# Design review: a nanobody against an Aeromonas substrate-binding protein

The starting design was a nanobody (VHH) that sat against a periplasmic substrate-binding protein from Aeromonas, mainly through CDR3. All structures were predicted, and every effect came from comparing modelled interfaces rather than from measurement.

Target sequence: MAINALLRGCVFQLAPLVTIDQQGEVSGPVIDYFRRHIEPAIGRTIEWQGLNVARLLSNLESGECDLTPLLSYSPERARHFRYIDPHLLLLRPVLVVLMPSRLHSVERQEDLYGTTIGWSSQAIVPPLLQDPQIHIDTLSQLSWEHGNMQKLLRGRIDAALFSNDISANHFRAKLPAATRLIYLPVTPLQVHIVLNKSLGDGNPELVQHMRQMVERVPLASLVEPTPRLWGR

Starting nanobody: EVQLVESGGGLVQPGGSLRLSCAASGFTFSSSDMSWVRQAPGKGLEWVATIDNTGSNTDYVDSVKGRFTISRDNAKKSLYLQMNSLRAEDTAVYYCAKIDVAFAAGLSRGQGTLVTVSS

Predicted starting complex, target first:
Amino acid sequence: MAINALLRGCVFQLAPLVTIDQQGEVSGPVIDYFRRHIEPAIGRTIEWQGLNVARLLSNLESGECDLTPLLSYSPERARHFRYIDPHLLLLRPVLVVLMPSRLHSVERQEDLYGTTIGWSSQAIVPPLLQDPQIHIDTLSQLSWEHGNMQKLLRGRIDAALFSNDISANHFRAKLPAATRLIYLPVTPLQVHIVLNKSLGDGNPELVQHMRQMVERVPLASLVEPTPRLWGR
Amino acid sequence: EVQLVESGGGLVQPGGSLRLSCAASGFTFSSSDMSWVRQAPGKGLEWVATIDNTGSNTDYVDSVKGRFTISRDNAKKSLYLQMNSLRAEDTAVYYCAKIDVAFAAGLSRGQGTLVTVSS
Repeated sequence: MAINALLRGCVFQLAPLVTIDQQGEVSGPVIDYFRRHIEPAIGRTIEWQGLNVARLLSNLESGECDLTPLLSYSPERARHFRYIDPHLLLLRPVLVVLMPSRLHSVERQEDLYGTTIGWSSQAIVPPLLQDPQIHIDTLSQLSWEHGNMQKLLRGRIDAALFSNDISANHFRAKLPAATRLIYLPVTPLQVHIVLNKSLGDGNPELVQHMRQMVERVPLASLVEPTPRLWGR
Repeated sequence: EVQLVESGGGLVQPGGSLRLSCAASGFTFSSSDMSWVRQAPGKGLEWVATIDNTGSNTDYVDSVKGRFTISRDNAKKSLYLQMNSLRAEDTAVYYCAKIDVAFAAGLSRGQGTLVTVSS
């Protein structure tokens, strides 16, 4: 039977948090967090595999994947998977704009009328942006973030949408131009460590150890920018 | 508001062919990557194939490579799966699926269409 110390972790790309290279090698601070904190806490080694989202969800349900670290909650998914509480990270949607920009802030949908926003073809357009007067310009390639940064520099889009500020800061730091973030007025998305349901239900100690480690050393404290309130 | 309606399933002998269709509405089809997934009787969901929004990049589960072809027609807002050299293990309900990677993996699918391959 399978070696009891080994688990299969499955991920999709969410740069820089999770990066899958051309050889299929998985890396990033989420992977480092698991290696440094989660694996010792549960006494298991995790081998990582990059998959597209549809395959990941299929393999998580079948048990070909034991876990995934960054899955959003829904009641439908909670019937098929075992969610570890609390959430591992919050995703705060943002726009990256060049400085200067006519976009100063976004308080409501109408603030975006007449703009063209770069996005990913692999993603649902957020409801806030679903209006005929807001133009969504998508890219389908694996490097869609970089492509949208280039479109921003060339004036092809007014803003580049990111699901979270960690990704946005990573990609905008590479630009030879001044930029800033505009946070969208939406509830941040909670993402969780999620287990195959049979594995989670059959191993309450595993679930408990993961929950305790997430509470004790939150991933967010390791990857999010220093809060302004700290004055650093 | 996402609506996906699968059709084209039926009973077919091993070695036969079938073409599945999916009519999409309620979202910008030409901006979305699309997948086929299937569920065999008594089993979990299995990913079959994915096609990007342009139709230029495709990927398949190993068990169907060389036999199945995913395609799309953005003008008709339609997704297709051409299934050749069908085998008994291909028997399943097939679902057209829309995926969301950027917001931590979403999957929307239709009611499915049944494909039965029997000798």

Numbering runs sequentially along each chain, and residues belong to the nanobody unless marked as the target's. In CDR3, I99 to A102 lay along target V53, A54, W119 and Q122 to I124, while F103 occupied a largely hydrophobic patch. The backbone of A104 and A105 hydrogen-bonded to target R77. CDR1 and CDR2 reached target S121 and S140, and framework W47 rested on the helix bearing target A54, R55 and S58.

## F103A

F103 had packed against target P93, W119, P126, S163 and L189. Trimming it to alanine increased predicted affinity, and the substitution was carried forward. The ring's contacts gave way to a backbone hydrogen bond with target S72, and L107 gained target A54. Although the ring looked well matched, its bulk may have kept the loop from settling.

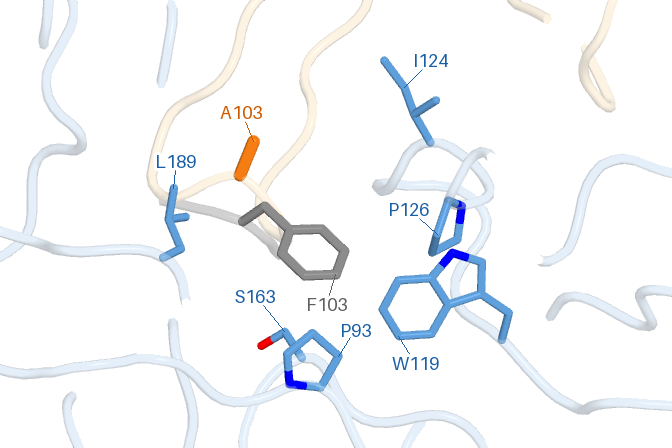
F103A near target W119, P126 and L189, with the old side chain gray, the new one orange and target residues blue. In every panel, a dashed line is a polar contact in that particular model; the text goes by what most predictions agree on, which may be fewer bonds.

## S31N + N53H + A103K

The backbones of S31 and A103 had bonded to target S121 and S72 respectively, while N53 grazed target S140. This variant was predicted to bind worse than the best design so far. H53 bonded to the backbone of target T138, but the nanobody shifted, breaking the bonds from W47 to target S58 and from D100 to target I124. Placing a positive lysine near target R77 may have contributed.

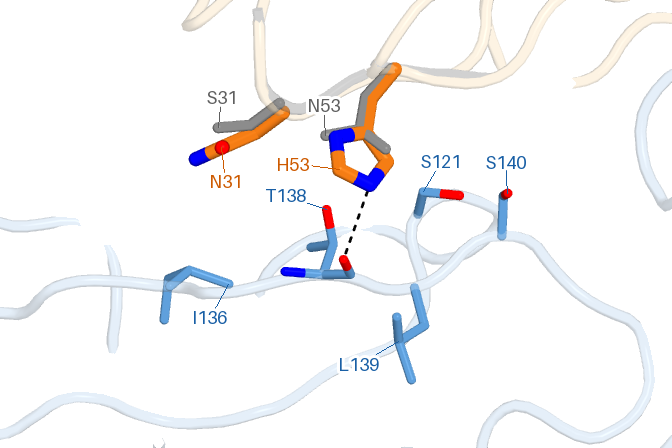
S31N and N53H near target S121, T138 and S140, with the earlier binder overlaid on the new pose.

## S35L + I99N + G106L

I99 had rested on target V53. S35 had lightly touched target A54, and G106 target V53 and R77. The calculation strongly disfavored the combination and found no reliable binding arrangement. The added leucines may have crowded the target helix, though neither was tested alone.

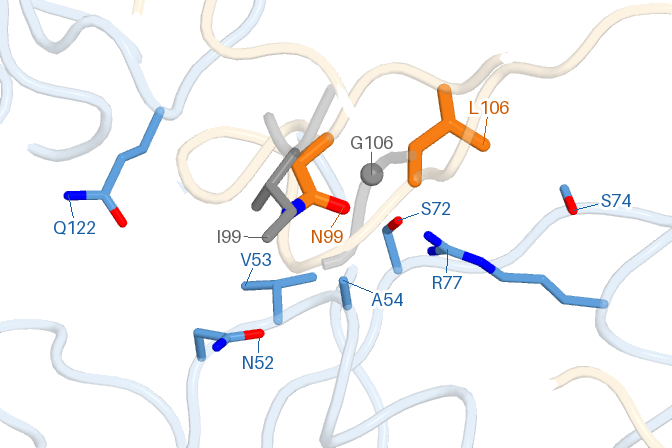
I99N and G106L beside target V53, A54 and R77.

## S31L + D59W + A105W

S31 had bonded to target S121, D59 had formed a salt bridge with target R55, and A105 had nestled against target F12 and V53. Predicted affinity fell sharply, and the nanobody could not be placed with confidence. Losing the charge pair and forcing tryptophan into an alanine's space were both plausible causes.

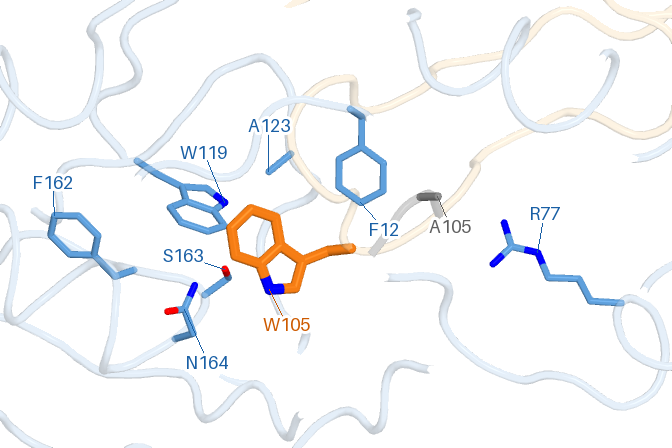
A105W overlaid on the earlier pose, near target F12, R77 and W119.

## V101P

V101 had packed against target Q122 and shared a backbone hydrogen bond with it. With proline there, the design was predicted to bind far worse. No dependable pose emerged. Proline restricts the backbone and lacks an amide hydrogen, and either property may have disrupted this version of the loop.

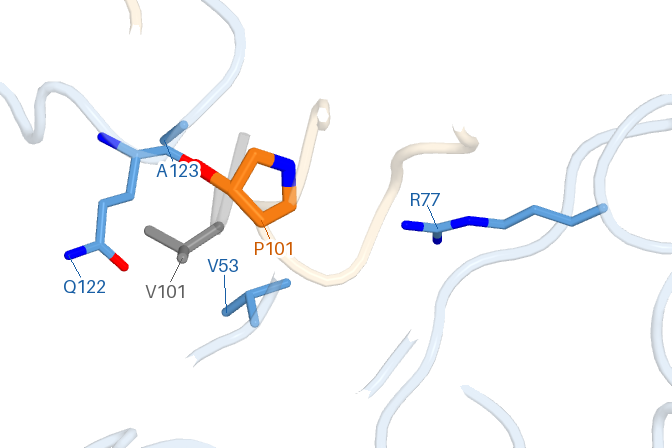
V101P beside target V53, Q122 and A123.

## N53R + V101P + A102N

N53 had skimmed target S140, V101 had paired with target Q122, and A102 had leaned on target W119. Together the substitutions were expected to hurt binding. The pose was again uncertain, so contacts could not explain why the penalty was milder than for V101P alone.

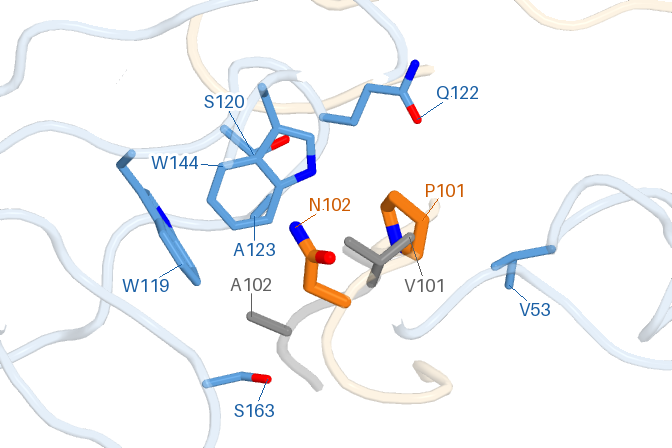
A102N and V101P near target W119, Q122 and S163.

## A104S + A105L + S108M

A104 had been held to target S72 by backbone bonds, A105 had contacted target F12, V53 and R77, and S108 had brushed target I124. A large decrease in predicted affinity followed, with no clear placement. As with A105W, a larger residue at 105 may not have fitted, but both came with other substitutions.

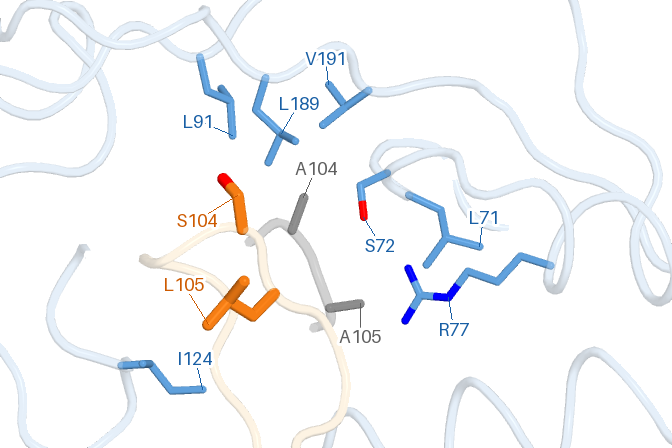
A104S and A105L overlaid on the earlier pose, near target L71, S72 and R77.

## A102G

A102 had packed against target W119. Removing its methyl group left predicted affinity essentially unchanged, so the F103A variant remained the best design so far. Glycine made only glancing contacts. New bonds from D33 to target S121 may have offset those lost by S31 and W47.

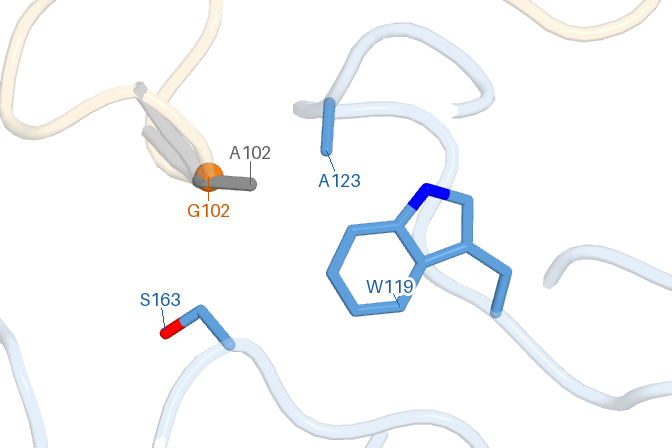
A102G beside target W119, A123 and S163.

## I99L + V101P + A103P

The original residues had contacted target V53, Q122 and S72 respectively. This set was heavily disfavored by the calculation, which gave no trustworthy pose. Two closely spaced prolines may have forced CDR3 into an unsuitable shape.

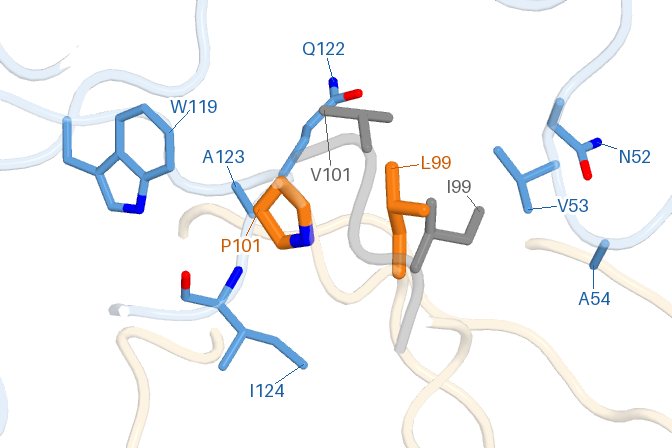
V101P and I99L overlaid on the earlier pose, near target V53, A54 and Q122.

## N53P + I99S + A104P

N53 had just reached target S140, I99 had lain on target V53, and A104 had packed against and bonded to target S72. Predicted affinity increased greatly, making this the best design so far. P104 kept the backbone bonds and added packing against target F12, L91, L189 and V191, while P53 and S99 retained their predecessors' contacts. A rigid, nonpolar ring filling a hydrophobic hollow was the likeliest explanation, although no variant isolated it.

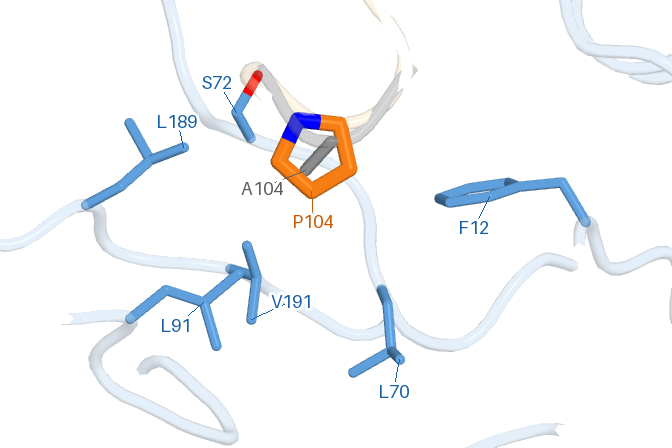
A104P among target F12, S72, L91, L189 and V191.

## P53N + S99L + A103P

S99 had sat on target V53, with P53 only grazing target S140 and A103 target S72 and L189. The variant was predicted to bind much worse. All three new residues found packing partners, including target L91 and S163 for P103. However, P104 lost target F12, V2 lost target I124, and K98 lost its bond to target S121. The local gains apparently displaced more useful contacts.

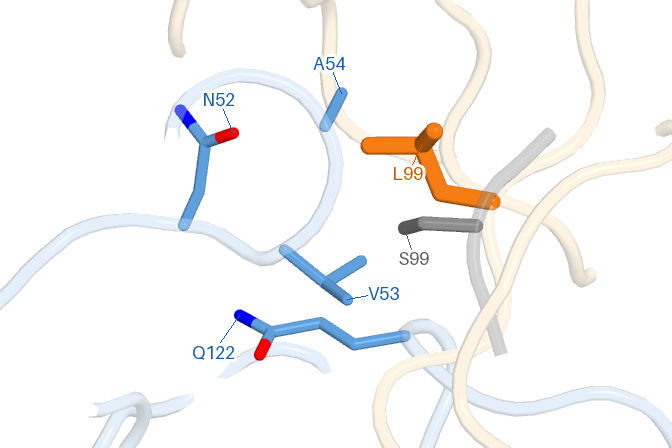
S99L beside target V53, A54 and Q122.

## S35M + P53V + D100M

D100 had packed against target A123 and I124 and bonded to the latter's backbone, whereas S35 and P53 were peripheral. These substitutions were expected to hurt binding badly, and the pose was unresolved. Methionine could not be expected to reproduce aspartate's hydrogen bond, and bulk at 35 may also have interfered.

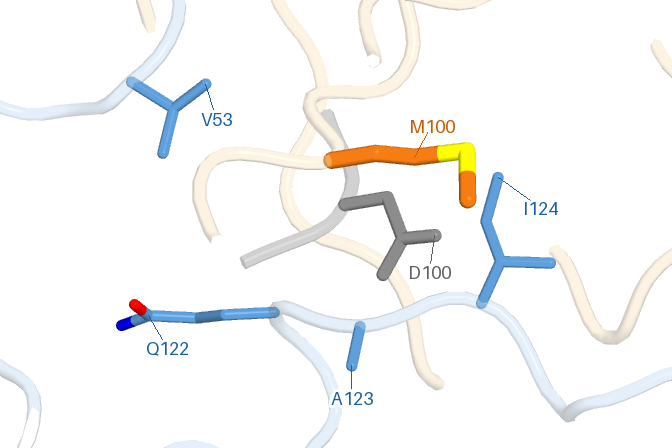
D100M overlaid on the earlier pose, near target Q122, A123 and I124.

## A102G in the P104-containing design

A102 still lay against target W119 in the best design so far. Replacing it with glycine decreased predicted affinity steeply. The nanobody shifted, leaving G102 faintly touching target S72. D33 gained bonds to target S121, but V2, S31 and K98 lost contacts. The previously dispensable methyl group may have helped to seat this loop.

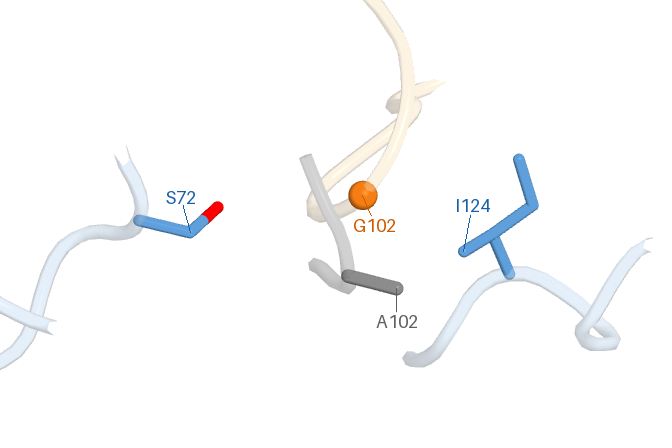
A102G near target S72 and I124, with the earlier binder overlaid on the new pose.

## D33E + V101P + A102G

D33 had grazed target Q122, V101 had bonded to that residue's backbone, and A102 had rested on target W119. The calculation favored this combination, and it was kept. P101 lost the backbone bond but still packed against target Q122 and A123. E33 and G102 made only slight contacts, while T28 and S31 gained packing on target S121.

V101P alone had been strongly disfavored, as had A102G alone once P104 was present. Glycine's flexibility may have accommodated the neighbouring proline, though contributions from D33E and the previously retained substitutions could not be separated.

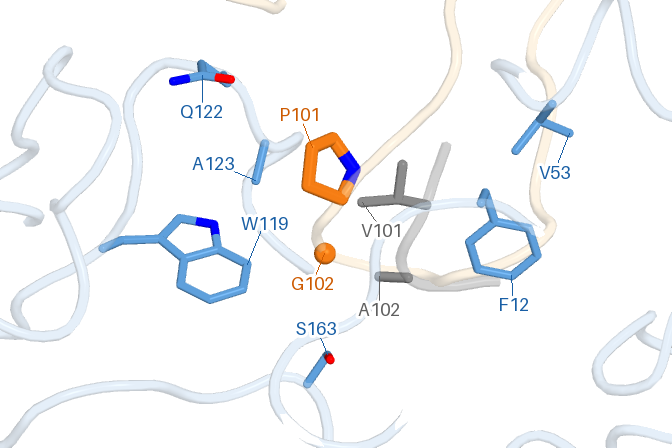
V101P and A102G near target W119, Q122, A123 and S163.

## The resulting design

The last variant was the best overall, carrying D33E + N53P + I99S + V101P + A102G + F103A + A104P. It was predicted to bind far better than the starting design, with a confidently modelled interface.

Final nanobody: EVQLVESGGGLVQPGGSLRLSCAASGFTFSSSEMSWVRQAPGKGLEWVATIDPTGSNTDYVDSVKGRFTISRDNAKKSLYLQMNSLRAEDTAVYYCAKSDPGAPAGLSRGQGTLVTVSS

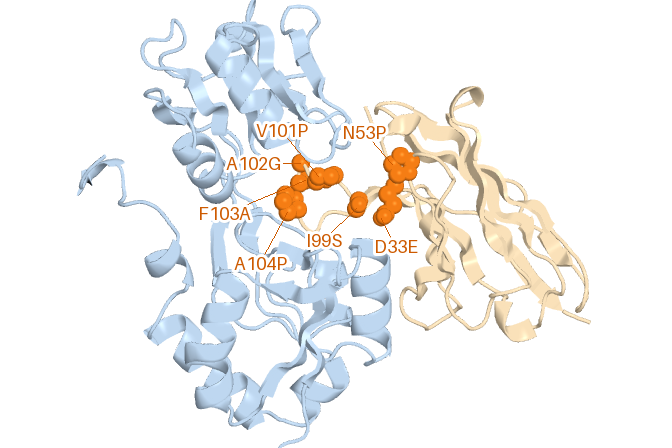
The final complex, with the target pale blue, the nanobody pale orange and side chains that differ from the start as orange spheres.

## What the predictions favored

CDR3 carried the interface, and the predictions favored compact residues along it: alanine at 103, proline at 104 against target F12, L14 and L91, and alanine at 105 with its backbone bonded to target R77. Serine sufficed at 99 against target V53, and aspartate at 100 supplied a hydrogen bond to the backbone of target I124. Proline at 101 and glycine at 102 were favored only together, in a design that also had E33 and P104.

Around that loop, the favored design kept hydrophobic L45, W47 and L107 on the helix spanning target A54 to S58, acidic D59 opposite target R55, and small polar T28 and S31 at target S121.

The predictions argued against phenylalanine at 103 and against introducing P101 or G102 alone. Variants with bulky residues at 35, 105 or 106, lysine or proline at 103, or replacements for D59 or D100 were also disfavored, though that evidence came only from combined substitutions.